# Designing a minibinder against a DUF433 domain-containing protein

A tryptophan sits on a helix of this DUF433 domain-containing protein, with a tyrosine and a leucine on the following turns and several arginines nearby. An 88-residue minibinder was modelled with two helices against this site. All structures and binding effects here were computed, and would need experiments to confirm them.

Target sequence: MAQRKPSIKTKRGNPSTHEMVREIYEGKVYEYYPLGEYVVAARGVCGGRPTPKYTRMDARWVIGYLKLGRTAEDLAAAHGVPVEAIHEVVKLQSAYDYEKSYV

Starting binder: MSEKEKEEKEEVIFEIRDKIDDMAFEAMESLLKIAEKSGKPKKEEVLKIFDKINQMVDQIMENPDPEELEESMKEFEKKLKELLKSIQ

The two are predicted to dock like this:
Amino acid sequence: MAQRKPSIKTKRGNPSTHEMVREIYEGKVYEYYPLGEYVVAARGVCGGRPTPKYTRMDARWVIGYLKLGRTAEDLAAAHGVPVEAIHEVVKLQSAYDYEKSYV
Amino acid sequence: MSEKEKEEKEEVIFEIRDKIDDMAFEAMESLLKIAEKSGKPKKEEVLKIFDKINQMVDQIMENPDPEELEESMKEFEKKLKELLKSIQ
Repeated sequence: MAQRKPSIKTKRGNPSTHEMVREIYEGKVYEYYPLGEYVVAARGVCGGRPTPKYTRMDARWVIGYLKLGRTAEDLAAAHGVPVEAIHEVVKLQSAYDYEKSYV
Repeated sequence: MSEKEKEEKEEVIFEIRDKIDDMAFEAMESLLKIAEKSGKPKKEEVLKIFDKINQMVDQIMENPDPEELEESMKEFEKKLKELLKSIQ
């Protein structure tokens, strides 16, 4: 049973500038809101929905892959992230709505 | 290119990328629902289809030209619809 989301017609949250981190990554601006040690919401990435930092790997895709039996180790290797990032996606499901834009 | 023009081009690119991401996710959800309801395709085939969808996204997502990216998005949408229709 899917969790009901608020009925708001915006794809992005309105985070405080005090909470937004801004980096230069691979020659481009990378702006994100930290959600955990490895998982972020980054501007211009997956509509601002949660992803492992520096990836375009939507947390919802991670959950879908794991549900079908792809291992966390295989996903981590495929996307060049620590396996802890995949484990954190699983852990943070209870803390965040993966359907929501946080940027 | 001026800084303002660069920012405007980036925003258009981000909007198109958001649409591509949305379409890809909706296809994943549809495939999961089909597989759960009918028992077909099997898990191994579903994973291969997931990989194919992500490969198609990766091939188009980084195009810096908004017009080419939008054309690729429309072609991607057509391919996704054909893929899902062929499974049902």

The binder's second helix lay along the target's Trp61, Tyr65 and Leu68, while its first also reached a target loop containing Cys46 and Arg49. Each variant was made by substituting binder residues in the best design so far.

## E11N, F50I and E62P

Together, E11N, F50I and E62P were predicted to impair binding, so the starting design stayed. The binder's Phe50 had rested against the target's Trp61, Tyr65 and Leu68, whereas Ile50 reached only Tyr65. Binder Asn11 gained a hydrogen bond to target Arg43, and position 62 remained marginal. Losing the broad ring may have hurt, as may putting proline in a helix.

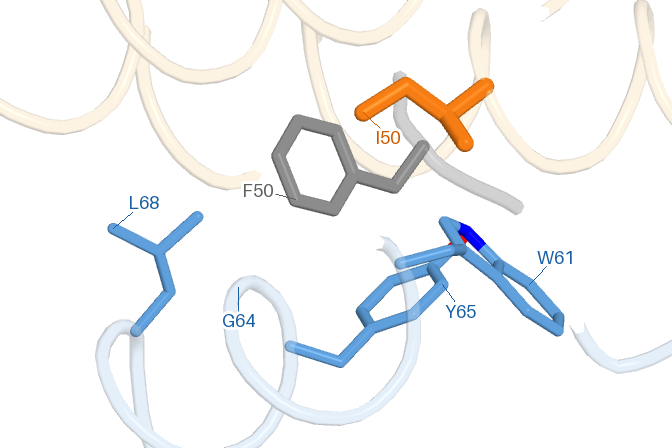
F50I is shown with the old side chain in gray, the new one in orange, and target Trp61, Gly64, Tyr65 and Leu68 in blue. Here and below, any dashes link polar atoms that lie close in one sampled model; a bond that most other predictions lack is treated as absent in the text.

## F25Y, M28L and E36Y

With F25Y, M28L and E36Y, the modelled interaction got much weaker. The binder's Tyr25 still met target Arg60, and position 36 made no lasting contact. However, binder Leu28 only grazed target Trp61, where methionine had packed, and binder Phe50 and Ile53 also lost that ring. A branched leucine may have lacked the reach of flexible methionine.

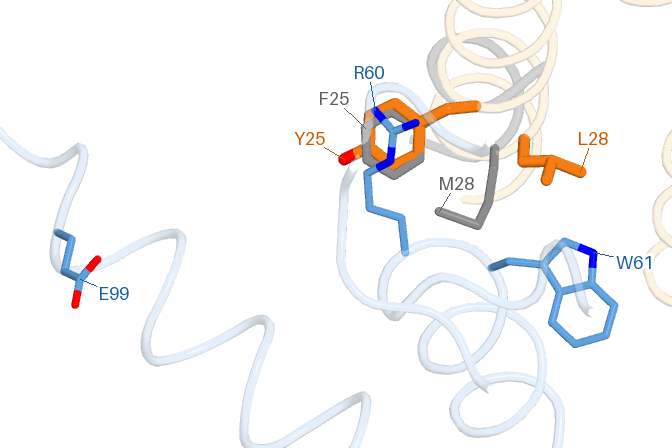
F25Y and M28L appear beside target Arg60, Trp61 and Glu99.

## F14I, N54L and P64D

The combination of F14I, N54L and P64D was predicted to improve binding, and was carried forward. Binder position 54 gave up a hydrogen bond to target Tyr65, but as leucine it nestled against the target's Met57, Trp61 and Tyr65. In a binder loop, Asp64 formed a new salt bridge with target Lys28, while position 14 kept its contacts. Either the nonpolar packing or the charge pair could account for the gain.

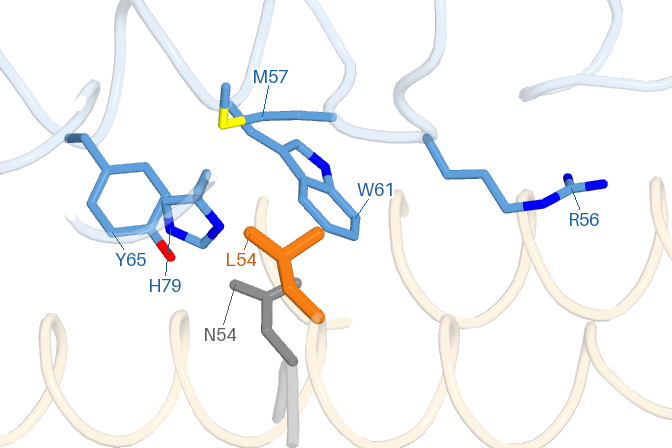
N54L is drawn among target Arg56, Met57, Trp61, Tyr65 and His79.

## F50Q

On its own, F50Q was computed to be unfavorable. The binder's Gln50 hydrogen-bonded to target Tyr65 but no longer touched target Leu68. A polar bond apparently could not replace a ring spanning these hydrophobic side chains.

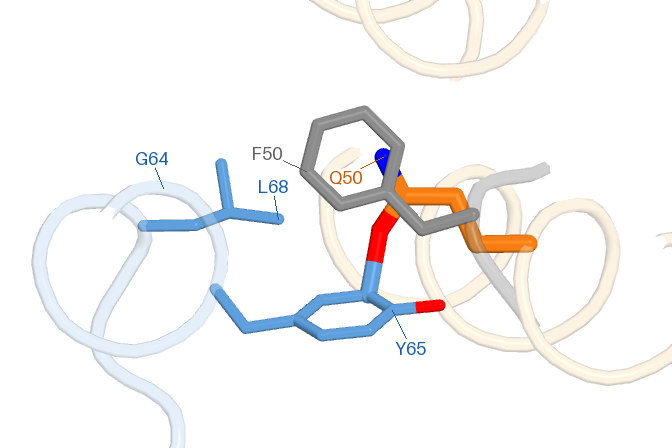
F50Q is shown with target Gly64, Tyr65 and Leu68.

## E10I, A35R and D51Q

The substitutions E10I, A35R and D51Q were predicted to be strongly deleterious. The binder's Asp51 had made hydrogen bonds to target Tyr65 and a salt bridge to target Arg70, and neutral glutamine kept neither. Binder Arg35 only brushed target Leu68, and binder Ile10 had no stable partner. The broken polar network is the likeliest cause, though it was not isolated.

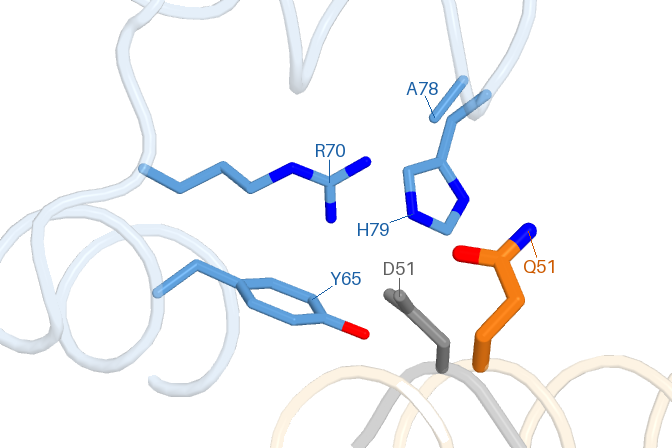
D51Q appears with target Tyr65, Arg70, Ala78 and His79.

## I14R, A24V and E29D

The modelled interaction got weaker with I14R, A24V and E29D. Binder position 14 lost its packing against target Arg43 and Gly44, perhaps because the arginines repelled each other, and binder Val24 lost touch with target Trp61. The binder's shorter Asp29 preserved the salt bridge to target Arg60.

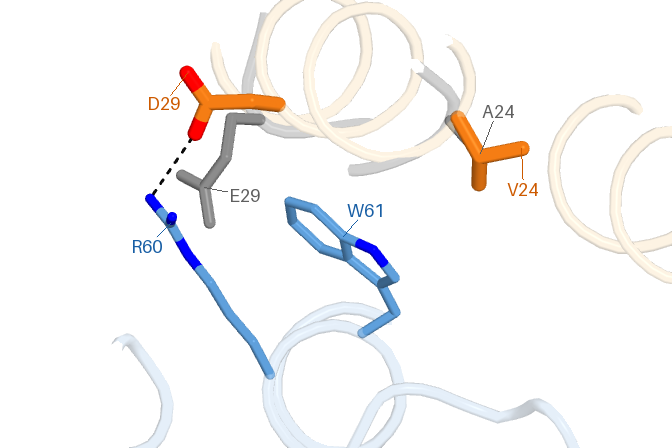
E29D and A24V are drawn near target Arg60 and Trp61.

## D21E

The single substitution D21E was predicted to be beneficial, and joined the best design so far. Like aspartate, the binder's Glu21 hydrogen-bonded to the backbone of target Cys46 and paired with target Arg56. An extra methylene may have eased that geometry, but these unchanged contacts do not explain the gain.

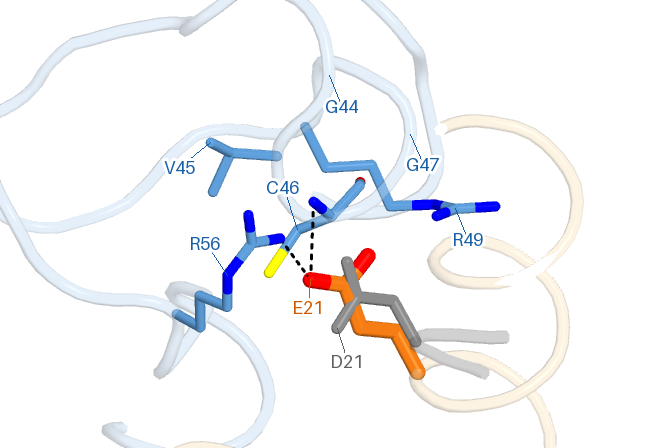
D21E is shown with target Gly44 through Gly47, Arg49 and Arg56.

## E21Y, A35L and M61Q

Introducing E21Y, A35L and M61Q was predicted to impair binding greatly. The binder's Tyr21 kept the backbone bond to target Cys46 but had no charge to offer target Arg56. That arginine also lost its packing with binder Met61, and binder Leu35 hardly met target Leu68. Loosening Arg56 from both binder helices probably contributed.

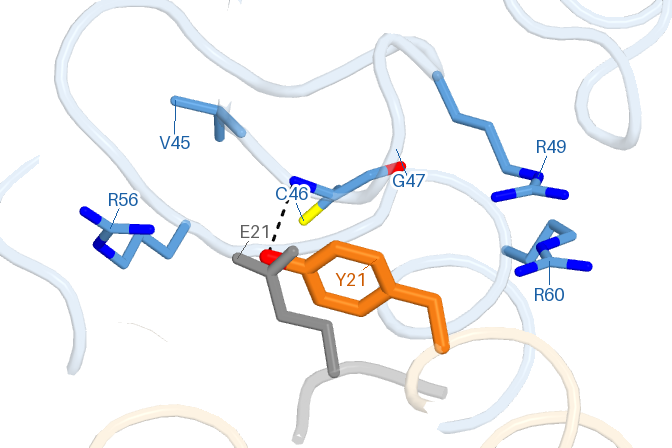
E21Y appears among target Cys46, Gly47, Arg49, Arg56 and Arg60.

## V12I, I14Q and D64E

The variant with V12I, I14Q and D64E was computed to be highly unfavorable. The local contacts leave this unexplained: binder Gln14 gained a bond to the backbone of target Gly44, binder Glu64 still paired with target Lys28, and position 12 stayed off the interface. Farther away, the binder's Leu32 and Ala35 lost some packing.

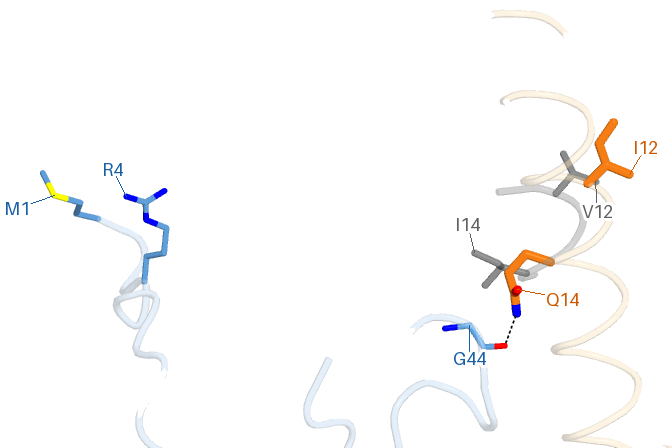
I14Q and V12I are shown with target Met1, Arg4 and Gly44.

## E8D

E8D was predicted to be neutral, and was not kept. Neither acid at this binder position made a lasting contact with the target, so shortening it had little to disturb.

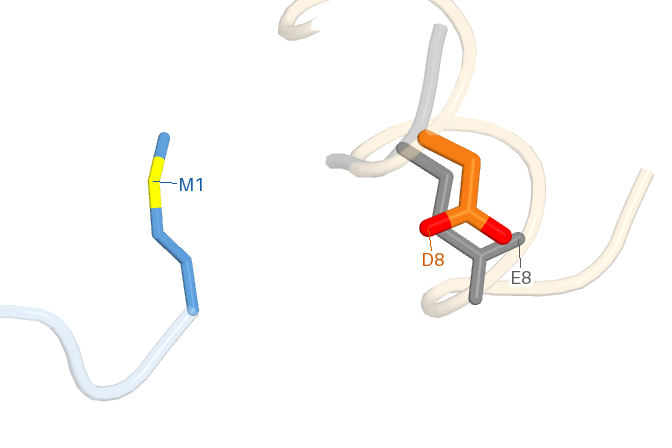
E8D is drawn with target Met1.

## F25L, L32Y and L54S

After F25L, L32Y and L54S, the modelled interaction was about as strong as before, and none was carried forward. Binder Leu25 added contact with target Asp58, and binder Tyr32 covered the same residues as leucine. The binder's small, polar Ser54 gave up most of its packing around target Trp61 and Tyr65. Gains and losses may have cancelled.

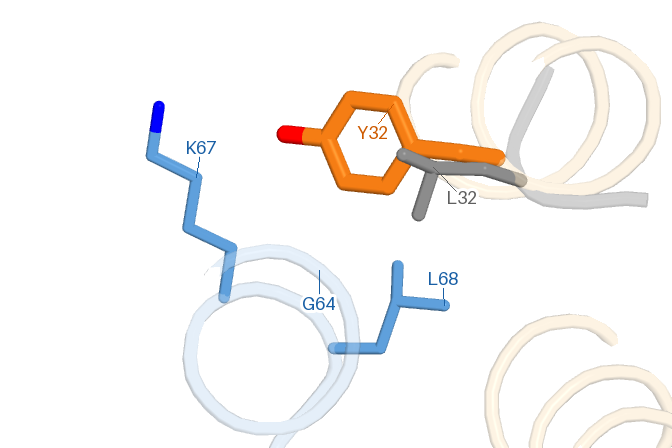
L32Y appears beside target Gly64, Lys67 and Leu68.

## F25D, D51L and L54F

Combining F25D, D51L and L54F made the modelled interaction far weaker. The binder's Asp25 paired with target Arg49 and Arg60 but sat near the like charge of target Asp58. Binder Leu51 could not keep the polar bonds to target Tyr65 and Arg70, and binder Phe54 no longer packed against target Trp61 or Tyr65. The whole binder shifted, making the causes hard to separate.

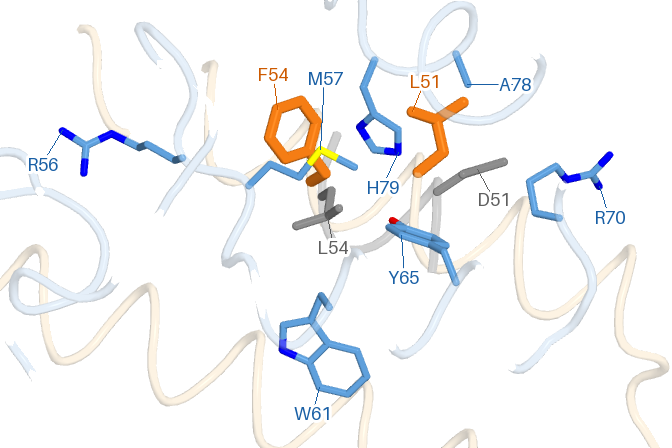
L54F and D51L are shown with target Met57, Trp61, Tyr65, Arg70 and His79.

## E11A, D18E and D22E

As a set, E11A, D18E and D22E were computed to make little difference, and were left behind. Binder Glu18 settled against target Gly47, while binder Glu22 lost the salt bridge to target Arg49, possibly an even trade. Position 11 had no regular partner before or after.

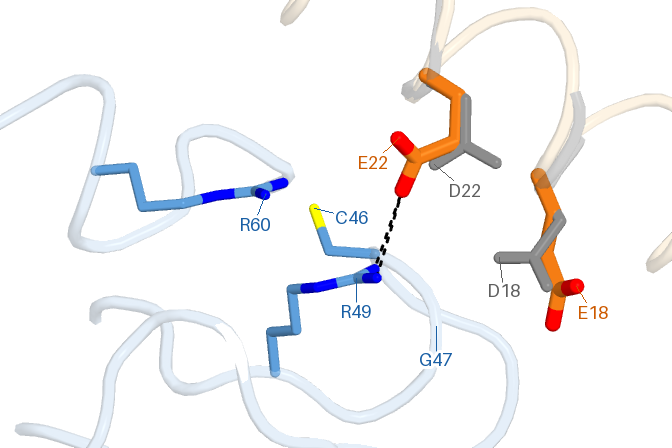
D18E and D22E appear with target Cys46, Gly47, Arg49 and Arg60.

## R17G, F50I and V57F

R17G, F50I and V57F were predicted to impair binding severely. Once again, binder Ile50 reached only target Tyr65. Binder Phe57 gained packing against target Arg56, and binder Gly17 removed a positive charge near target Lys28 and Arg56. Any benefit was evidently outweighed, perhaps by the missing Phe50 ring or by glycine's tendency to destabilize helices.

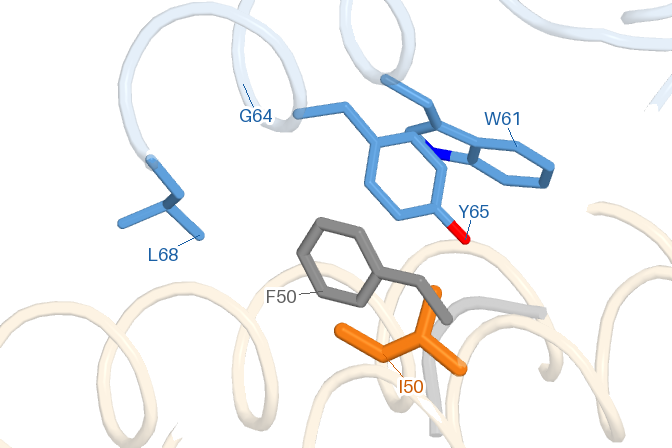
F50I is drawn against target Trp61, Gly64, Tyr65 and Leu68.

## E8F

E8F alone was predicted to be deleterious. Neither side chain consistently touched the target. The binder's distant Leu32 and Ala35 lost some packing, but the contacts do not reveal why.

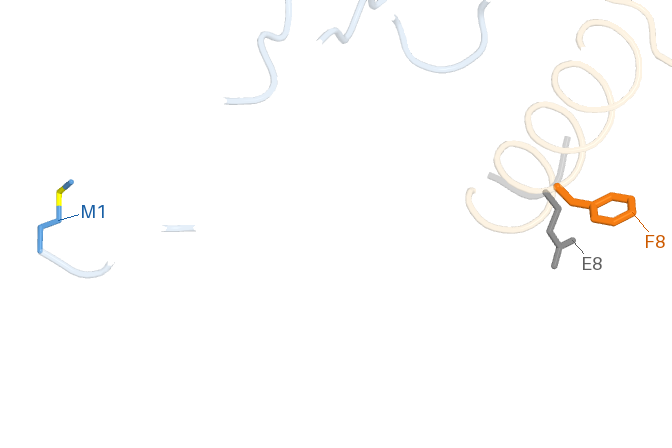
E8F is shown with target Met1.

## A24M

With A24M, the modelled interaction became much weaker. The binder's Met24 pressed against target Trp61, which alanine had only skimmed. Since valine here was also part of an unfavorable variant, there may be little room for anything larger beside the tryptophan.

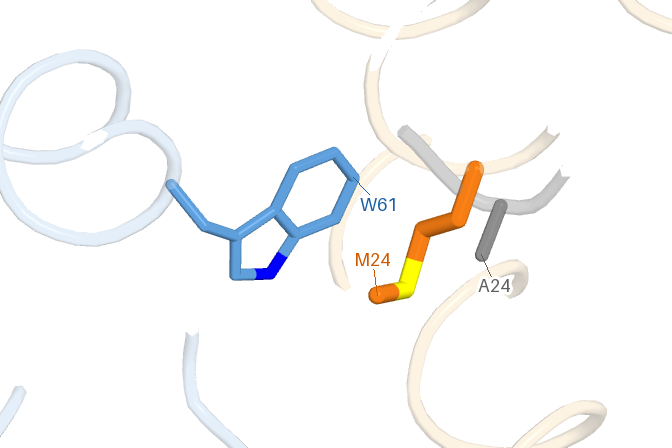
A24M appears next to target Trp61.

## D18Q, F25L and L32F

Together, D18Q, F25L and L32F were computed to be favorable, and were kept. Binder Gln18 lay against target Gly47, binder Leu25 against target Asp58 and Arg60, and binder Phe32 across target Gly64, Lys67 and Leu68, as leucine had. Target Arg60 also gained packing from binder Met28 and a salt bridge from binder Glu29. A flat ring may suit the surface left open by glycine, though no substitution can be credited alone.

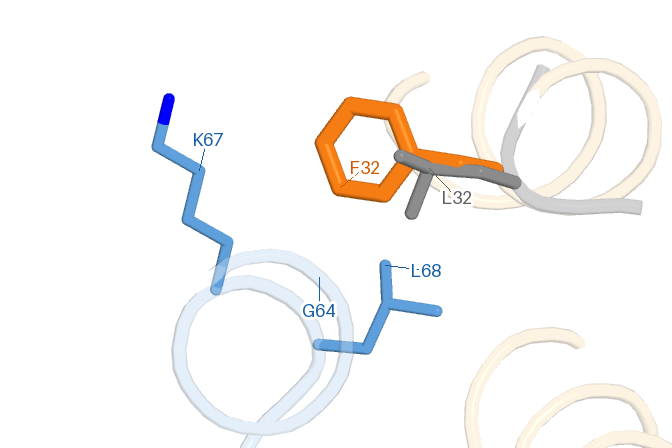
L32F is drawn with target Gly64, Lys67 and Leu68.

## What this target wants

The best design overall carried F14I, D18Q, D21E, F25L, L32F, N54L and P64D, and was predicted to bind far better than the start, with a confidently modelled interface.

Final binder: MSEKEKEEKEEVIIEIRQKIEDMALEAMESLFKIAEKSGKPKKEEVLKIFDKILQMVDQIMENDDPEELEESMKEFEKKLKELLKSIQ

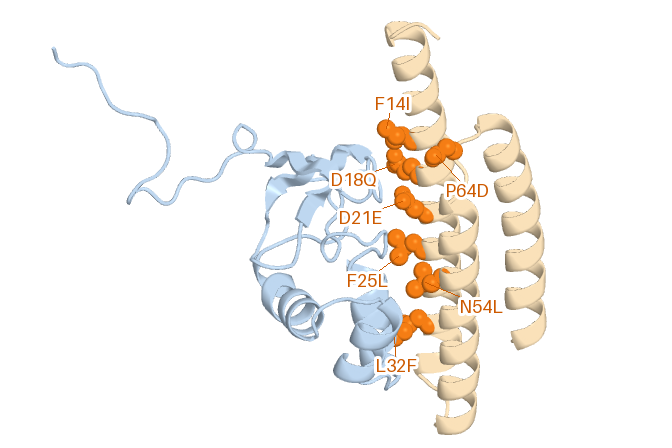
The final complex shows the target in pale blue and the binder in pale orange, with side chains changed from the start as orange spheres.

The predictions favor a nonpolar binder face over the target's Trp61, Tyr65 and Leu68. Phenylalanine at binder position 50 has the clearest support, with methionine at 28, phenylalanine at 32 and leucines at 25 and 54 supported only in combinations.

Around that face, they favor acids matched to the target's positive charges. Binder Glu21, in preference to aspartate, met target Arg56 and the Cys46 backbone, and binder Asp51 linked target Tyr65 and Arg70. The binder's Glu29 and Asp64 paired with the target's Arg60 and Lys28, respectively.

They argue against removing the ring at binder position 50, enlarging Ala24 or placing phenylalanine at 8, and probably against losing the charge at 21 or 51. Several variants gained new contacts yet were predicted to bind more weakly, so preserving the existing packing and charge pairs appears to come first.